# Interface mutations in a minibinder against a HEPN domain protein

The target is the bacterial pEK499-p136 HEPN domain-containing protein.

Target sequence: MLPDEEKTLEIARRTRKNLDFIYAQKAAGSDVEEFTHLLNSMLGMVICLREEYFKGTSVTWEDVQVAGLSPVEIISSPPTDASPSLKQHQSFNQLISCIRHAFAHNNFELLGDSENRITGIKVWNIGYRKENEPENREWEAIITEQQLKDLAYLFINYVENQFGRPSAALPRSHRTAQSPAPRRS

Starting minibinder sequence: GDSDEVEEKIKALEKMFENEQANLEDILAFVLASDDDDDDDAEEDIMIVENMQKAMPKMEKKMMEMIKKKS

Folding the sequences together gives this model.
């Protein structure tokens, strides 16, 4: 059963409101668990888009480039990957699948700076191995907080562009603290 | 004044967590309704959603406390 387009749009709109709120609170100096919320938001969008959009042409490398996503740092990948330079896998959908798999199996590590601020996450997939062989990280990547943020808004924007029409009072998310006037009806 | 601003922040935080709860419920419904997809993908998505559900009450409590302290 495919997701209801209207429900998927509701999820995207709620996610945008929450991310906008979280980062506004962080900018105001509140300790708000922004990285955990961001990660959950990105994963939530990936899950609700899984069947409709990741298996087809719904989110392409062109969409990623237009959104300005910087290349994810790939530490290792299987040698048969003929992907573009943005990643070593063959498609954007393969990258997202590897990320989902890592989180489902708790194969991730939070990365911090010298002030113990979370700056990103390392994720990996464990490859097939013979009994008694050590674990093999057949795929491993580093994703920065900014890249997770760009991914989350990429998916939110995709859903709103495909299924939504702006309501009369739809303030849009912005990266700066500029004060766009909300539309009034 | 200041108490009005705190109350508005608390209400906004409550709304944020209402939205998060609604999202998790809807996402879980998508995953559970997928009866002919790859079973491995569905199991992975369930694990991810369950982890998010476990984290949410702790995150909500911490954020409510932080908003009240700064007031």
């Amino acid at each position: 059963m495919l997701p209801d387009e209207e429900k998927t749009l509701e999820i995207a709109r709620r996610t945008r409101k929450n991310l906008d709120f979280i980062y506004a609170q962080k900018a105001a100096g509140s300790d708000v668990e922004e990285f955990t919320h961001l990660l959950n938001s990105m994963l939530g969008m990936v899950i609700c888009l899984r069947e409709e959009y990741f298996k087809g042409t719904s989110v392409t490398w062109e969409d990623v480039q237009v959104a300005g996503l910087s290349p994810v740092e790939i530490i290792s990948s299987p040698p048969t990957d003929a992907s573009p330079s943005l990643k070593q896998h063959q498609s954007f959908n393969q990258l997202i699948s590897c990320i989902r798999h890592a989180f489902a199996h708790n194969n991730f590590e939070l990365l911090g700076d010298s002030e113990n601020r979370i700056t990103g996450i390392k994720v990996w997939n464990i490859g097939y191995r013979k009994e008694n062989e050590p674990e093999n990280r057949e795929w491993e990547a580093i994703i920065t907080e900014q890249q997770l943020k760009d991914l989350a808004y990429l998916f939110i924007n995709y859903v709103e562009n495909q299924f939504g029409r702006p309501s009369a009072a739809l303030p849009r998310s912005h990266r700066t603290a500029q004060s766009p006037a909300p539309r009034r009806s | 004044g200041d108490s009005d601003e705190v109350e508005e922040k608390i209400k906004a935080l409550e709304k944020m967590f209402e939205n998060e709860q609604a999202n998790l419920e809807d996402i879980l419904a998508f995953v559970l309704a997928s009866d002919d997809d790859d079973d491995d993908d569905a199991e992975e998505d369930i694990m991810i959603v369950e982890n998010m559900q476990k984290a949410m009450p702790k995150m909500e409590k911490k954020m409510m406390e932080m908003i009240k302290k700064k007031s």

All structures and effects described here are predictions, and none rests on a binding measurement.

## 1. D37G and E44R

The first variant combines D37G and E44R and is computed to be unfavorable, so the starting design is kept. In the binder's loop, D37 forms a salt bridge with target R50, which glycine cannot supply. On helix 2, E44 hydrogen-bonds to target H101 and H105, whereas arginine merely rests against A104 and H105. Removing acidic groups from this basic region may be the cost, although the two mutations cannot be separated.

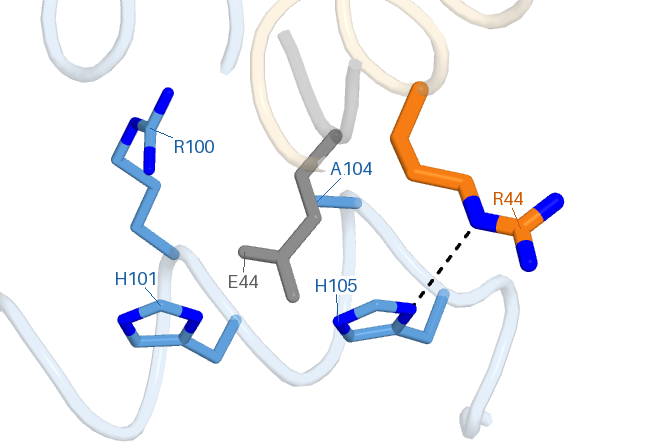
E44R beside target R100, H101, A104 and H105, with the old side chain in gray, the new one in orange and target residues in blue. Only one of the repeated predictions is pictured each time, with dashes for its possible hydrogen bonds; the description keeps to bonds found in a majority of the models.

## 2. A55S

A55S, on helix 2, is superior by the score and becomes the best design so far. The alanine has no steady target contact, and the serine only grazes target N40, while binder M63 loses contact with target I22. A small hydroxyl group may suit the neighboring amide, but the contacts do not clearly explain the gain.

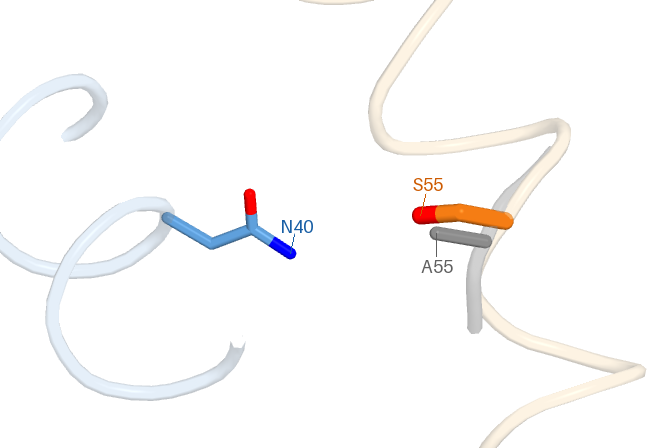
A55S near target N40.

## 3. A22Q and F30L

Together, A22Q and F30L on helix 1 are computed to be favorable, and both are carried forward. Glutamine lies against target R14, as alanine does. Leucine retains the phenylalanine's contacts with target D4, K7 and C48 but gives up T8 and I11. An aromatic ring thus seems dispensable here, though the contacts reveal neither the source of the gain nor which mutation provides it.

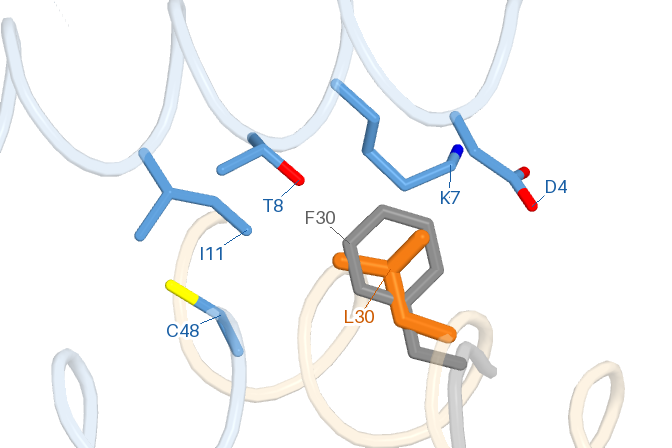
F30L with target D4, K7, T8, I11 and C48.

## 4. M16I and E44R

Pairing M16I with E44R gives a variant inferior by the score to the best design so far. On helix 1, M16 reaches target N18, F21, I22 and H37; the shorter, branched isoleucine loses I22 and H37. Arginine at binder position 44 again forfeits the histidine hydrogen bonds, along with a salt bridge that E44 now makes to target R100. Either loss could account for the result.

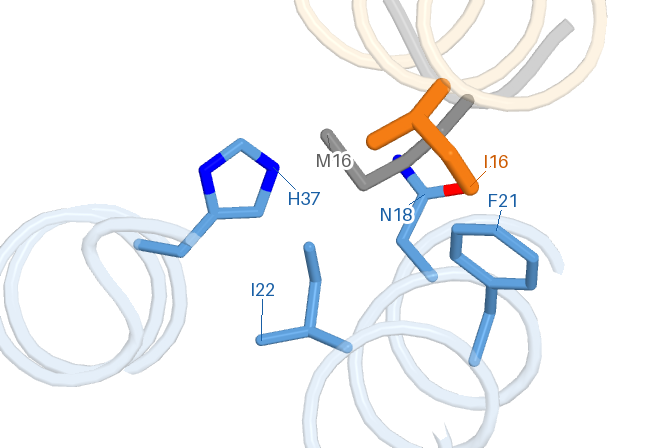
M16I with target N18, F21, I22 and H37.

## 5. S34G and D41N

S34G with D41N leaves the score essentially unchanged, and neither is adopted. Glycine removes the loop's contact between S34 and target R50. On helix 2, asparagine replaces the salt bridge from D41 to target R100 with a hydrogen bond and keeps the backbone hydrogen bond. It also removes a negative charge near target E51, which may offset the lost attraction.

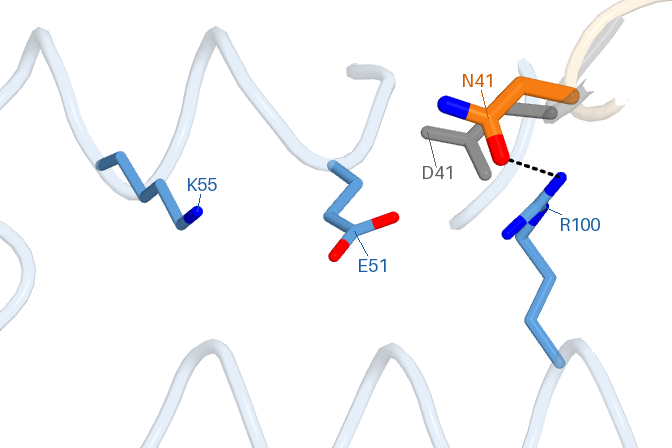
D41N with target E51, K55 and R100.

## 6. L13Y, M16L, D37M and M63Q

The combination of L13Y, M16L, D37M and M63Q is computed to be favorable and yields a new best design so far. On helix 1, L13 only brushes target F21, whereas tyrosine spreads across F21, Q25 and V32. L16 gives up target H37 but preserves the contacts with N18, F21 and I22.

On helix 2, Q63 exchanges methionine's packing against target V32 and E33 for a hydrogen bond to the backbone of D31. Loop position 37 has no steady contact before or after, and binder L30 loses target C48. Broader aromatic packing and the new hydrogen bond are plausible contributors, but neither is isolated here.

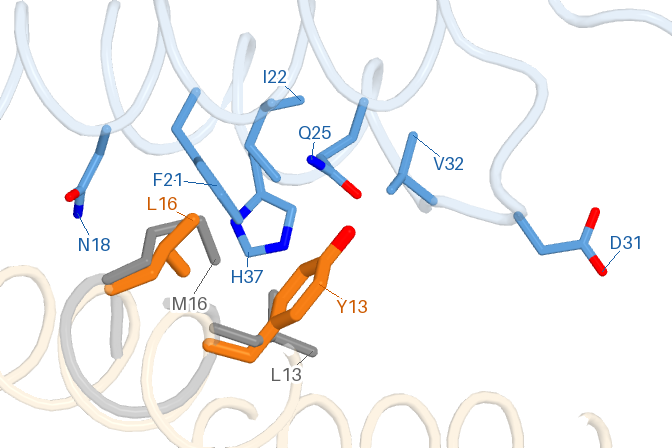
M16L and L13Y with target N18, F21, I22, Q25, D31, V32 and H37.

## 7. N19W, D26Y, N51Y and M52Y

Introducing N19W, D26Y, N51Y and M52Y is computed to be strongly unfavorable, and the variant is discarded. On helix 1, tryptophan lies along target R14, K17 and N18 without the hydrogen bond from N19 to N18. Y26 loses the aspartate's salt bridges to target K7 and R14, and binder N23 also loses its hydrogen bond to R14.

On helix 2, Y51 reaches target L43 and F108, while Y52 meets N40 as methionine does. The added bulk apparently fails to compensate for the disrupted polar network, though no single mutation can be blamed.

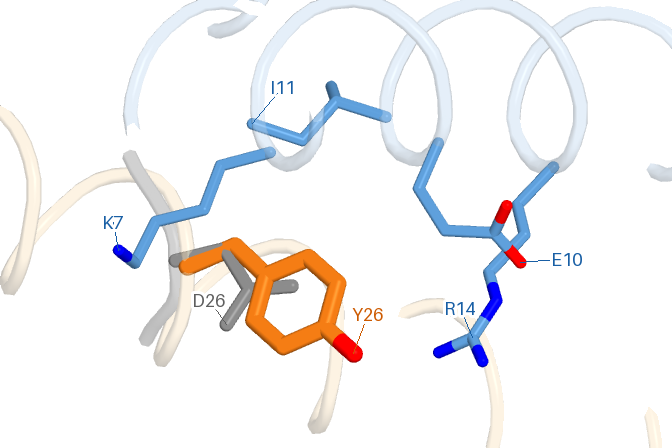
D26Y with target K7, E10, I11 and R14.

## 8. D45E

Lengthening a helix 2 acid through D45E is computed to be neutral, so aspartate stays. Both residues touch target I47 and form a salt bridge with R50. Glutamate, however, contacts R100 without the aspartate's salt bridge and approaches the like-charged E51. The extra length brings no evident advantage.

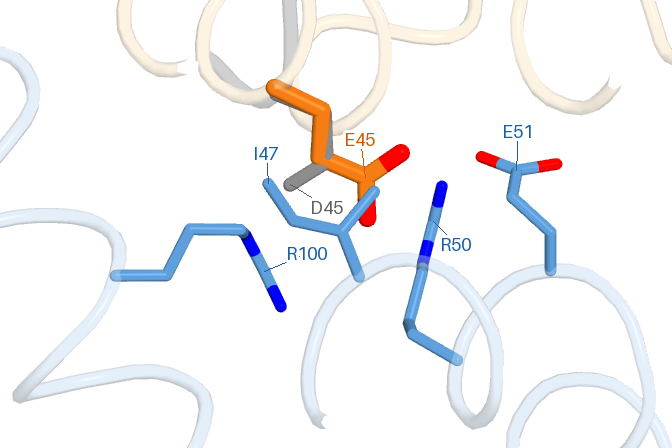
D45E with target I47, R50, E51 and R100.

## 9. K9E, L16F, E20I and Q53M

A variant carrying K9E, L16F, E20I and Q53M is level by the score with the best design so far, which stands. Binder positions 9 and 20, on helix 1, lose their hydrogen bonds to target S30 and H37, respectively, and keep only glancing contacts. F16 maintains the leucine's contacts and adds target H37, while position 53 makes no steady contact with either side chain. Extra packing may balance the lost hydrogen bonds, or those bonds may matter little.

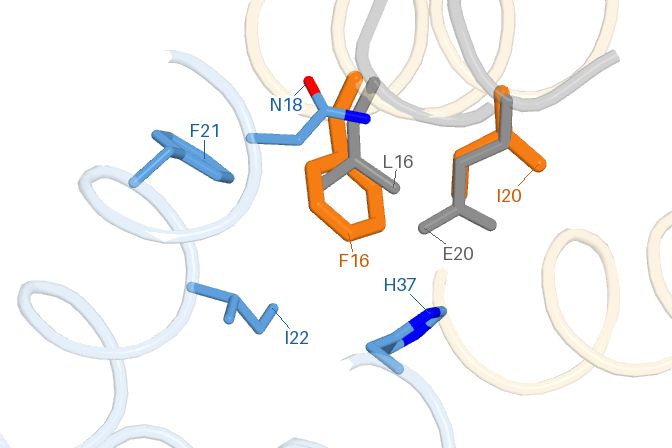
L16F and E20I with target N18, F21, I22 and H37.

## 10. K9L, D26F, V31I and D39I

No appreciable change in score follows from K9L, D26F, V31I and D39I, and they are not retained. L9 loses the hydrogen bond to target S30. F26 replaces the salt bridges with packing along target K7, E10, I11 and R14, and removes a negative charge near E10. At the end of helix 1, I31 meets target I47 more fully than valine does; loop position 39 remains without a steady partner.

Because a ring is tolerated at binder position 26 here, the loss of its salt bridges is unlikely by itself to explain variant 7.

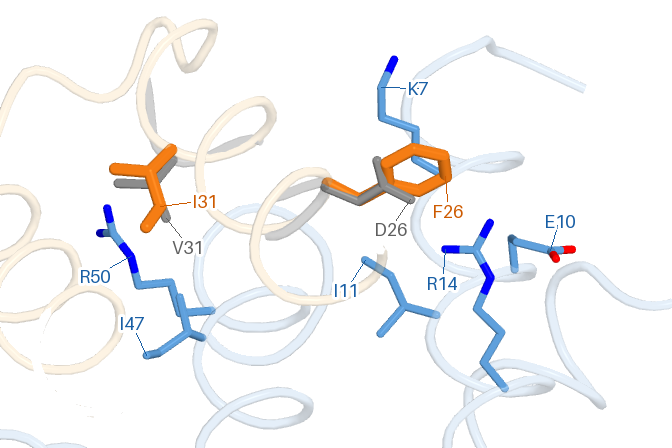
D26F and V31I with target K7, E10, I11, R14, I47 and R50.

## 11. Y13F and V31Q

Y13F and V31Q are jointly computed to be neutral, leaving the best design so far in place. Phenylalanine covers the same target residues as tyrosine, F21, Q25 and V32, suggesting that the ring matters more than the hydroxyl. Binder Q31 adds hydrogen bonds to target R50 and the backbone of I47, and binder D39 gains a salt bridge to target K55. Why these bring no net benefit is unclear.

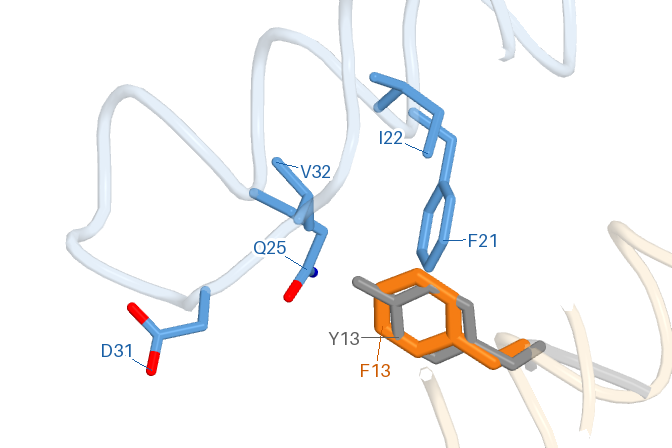
Y13F with target F21, I22, Q25, D31 and V32.

## 12. L16A

On its own, L16A is inferior by the score, and leucine is kept. Alanine preserves the backbone hydrogen bond to target N18 and still touches F21, but no longer packs against N18 or I22. This isolated change suggests that the site needs a side chain large enough to cover the hydrophobic surface formed by F21 and I22.

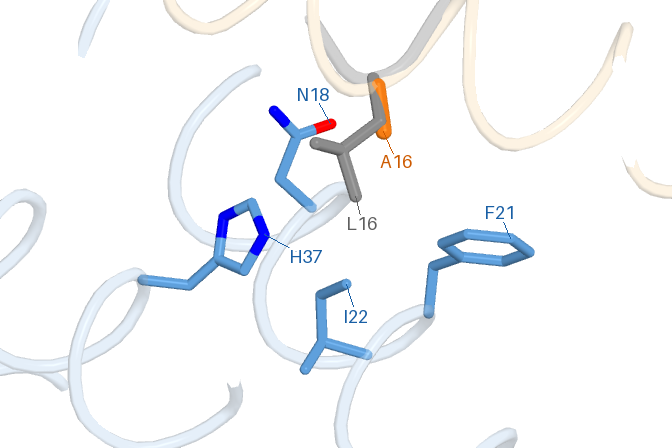
L16A with target N18, F21, I22 and H37.

## 13. Q63K

The single mutation Q63K is computed to be strongly unfavorable and is not carried forward. Lysine loses the hydrogen bond to the backbone of target D31 and lies against V32, forming no salt bridge with the nearby acids. New contacts elsewhere, including a hydrogen bond from binder N51 to target N106, do not compensate. Since methionine also lacks the D31 bond in earlier leading designs, placing a charge against nonpolar V32 may be part of the penalty.

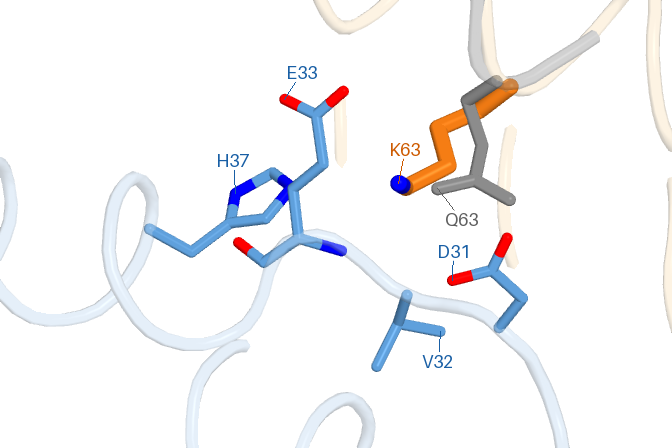
Q63K with target D31, V32, E33 and H37.

## 14. L16E and I27V

By the score, L16E with I27V is inferior, so both are set aside. Glutamate loses target I22 and the backbone hydrogen bond to N18, and it places a charge beside F21. Binder N19 also loses its hydrogen bond to N18. Further along helix 1, V27 keeps the isoleucine's contacts with target I11, G44 and I47, making position 16 the likelier cause.

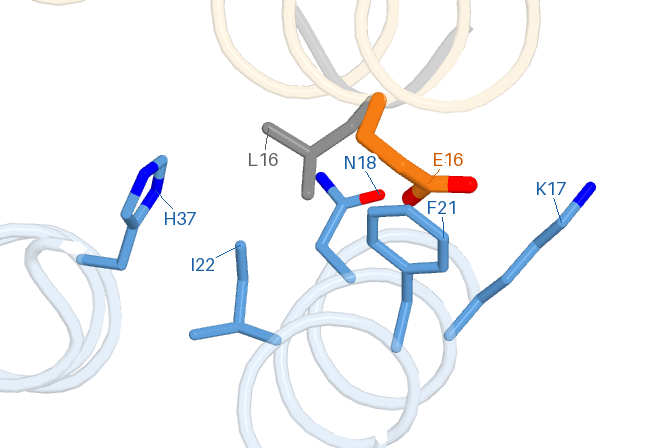
L16E with target K17, N18, F21, I22 and H37.

## 15. A12G, E20D, V31D and M47W

The set A12G, E20D, V31D and M47W is markedly inferior by the score and is dropped. Glycine weakens the contact with target F21 and may destabilize helix 1. The shorter D20 hydrogen-bonds to target N18 instead of H37, and aspartate at binder position 31 puts a charge near hydrophobic target I47. On helix 2, W47 improves contact with target A104 and hydrogen-bonds to its backbone. The penalty cannot be assigned to any one of these.

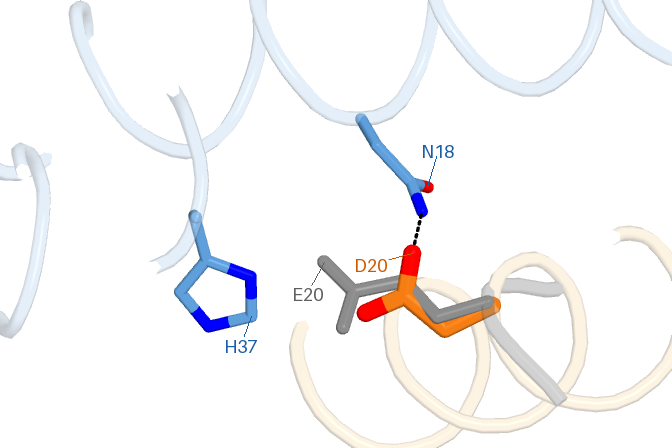
E20D with target N18 and H37.

## 16. D41E and E44I

D41E with E44I is computed to be neither favorable nor unfavorable, and the best design so far is unchanged. E41 keeps the salt bridge and backbone hydrogen bond to target R100 and gains a hydrogen bond to H101. I44 loses its predecessor's bond to H101 but lies across R100, H101, A104 and H105. Binder position 44 therefore need not be acidic, at least when E41 takes over that bond.

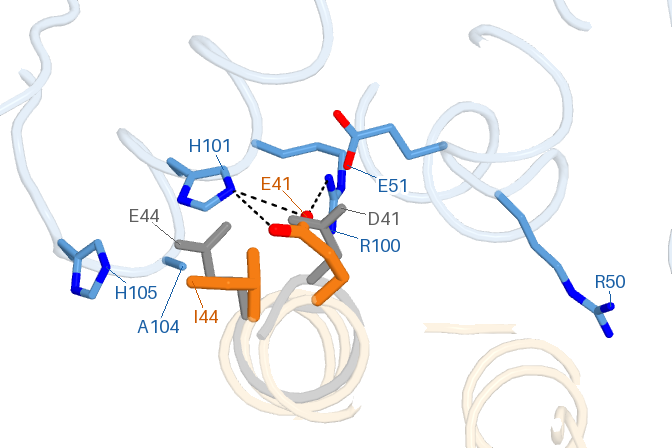
E44I and D41E with target R50, E51, R100, H101, A104 and H105.

## The resulting design and the target's preferences

The best design overall is variant 6, which carries L13Y, M16L, A22Q, F30L, D37M, A55S and M63Q. It is far superior to the start by the score, and its interface is predicted with confidence.

Final sequence: GDSDEVEEKIKAYEKLFENEQQNLEDILALVLASDDMDDDDAEEDIMIVENMQKSMPKMEKKQMEMIKKKS

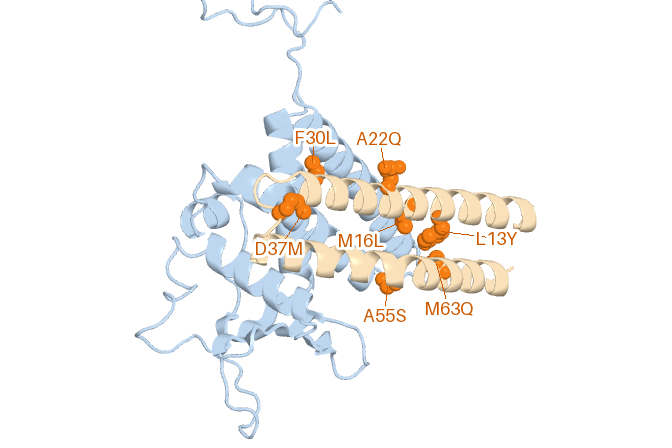
The final complex, with the target in pale blue, the binder in pale orange and side chains that differ from the start as orange spheres.

On helix 1, the predictions favor a sizeable hydrophobic residue at binder position 16 that reaches target F21 and I22, such as leucine or phenylalanine, with an aromatic ring beside it at position 13. Binder N19 and N23 provide hydrogen bonds to target N18, R14 and T15, while I27 and, on helix 2, I48 supply nonpolar contacts around target I47. The evidence for N23 and I48 is structural only, since neither is mutated.

Facing target R50, R100 and H101, the predictions favor retaining acids among binder positions 41, 44 and 45, although the exact arrangement is flexible. At position 63 they favor glutamine, which hydrogen-bonds to the backbone of target D31.

The clearest choices to avoid are alanine at binder position 16 and lysine at 63. Combined mutations also argue, less directly, against glutamate or isoleucine at 16, arginine at 44, and adding several bulky aromatics at the expense of polar contacts.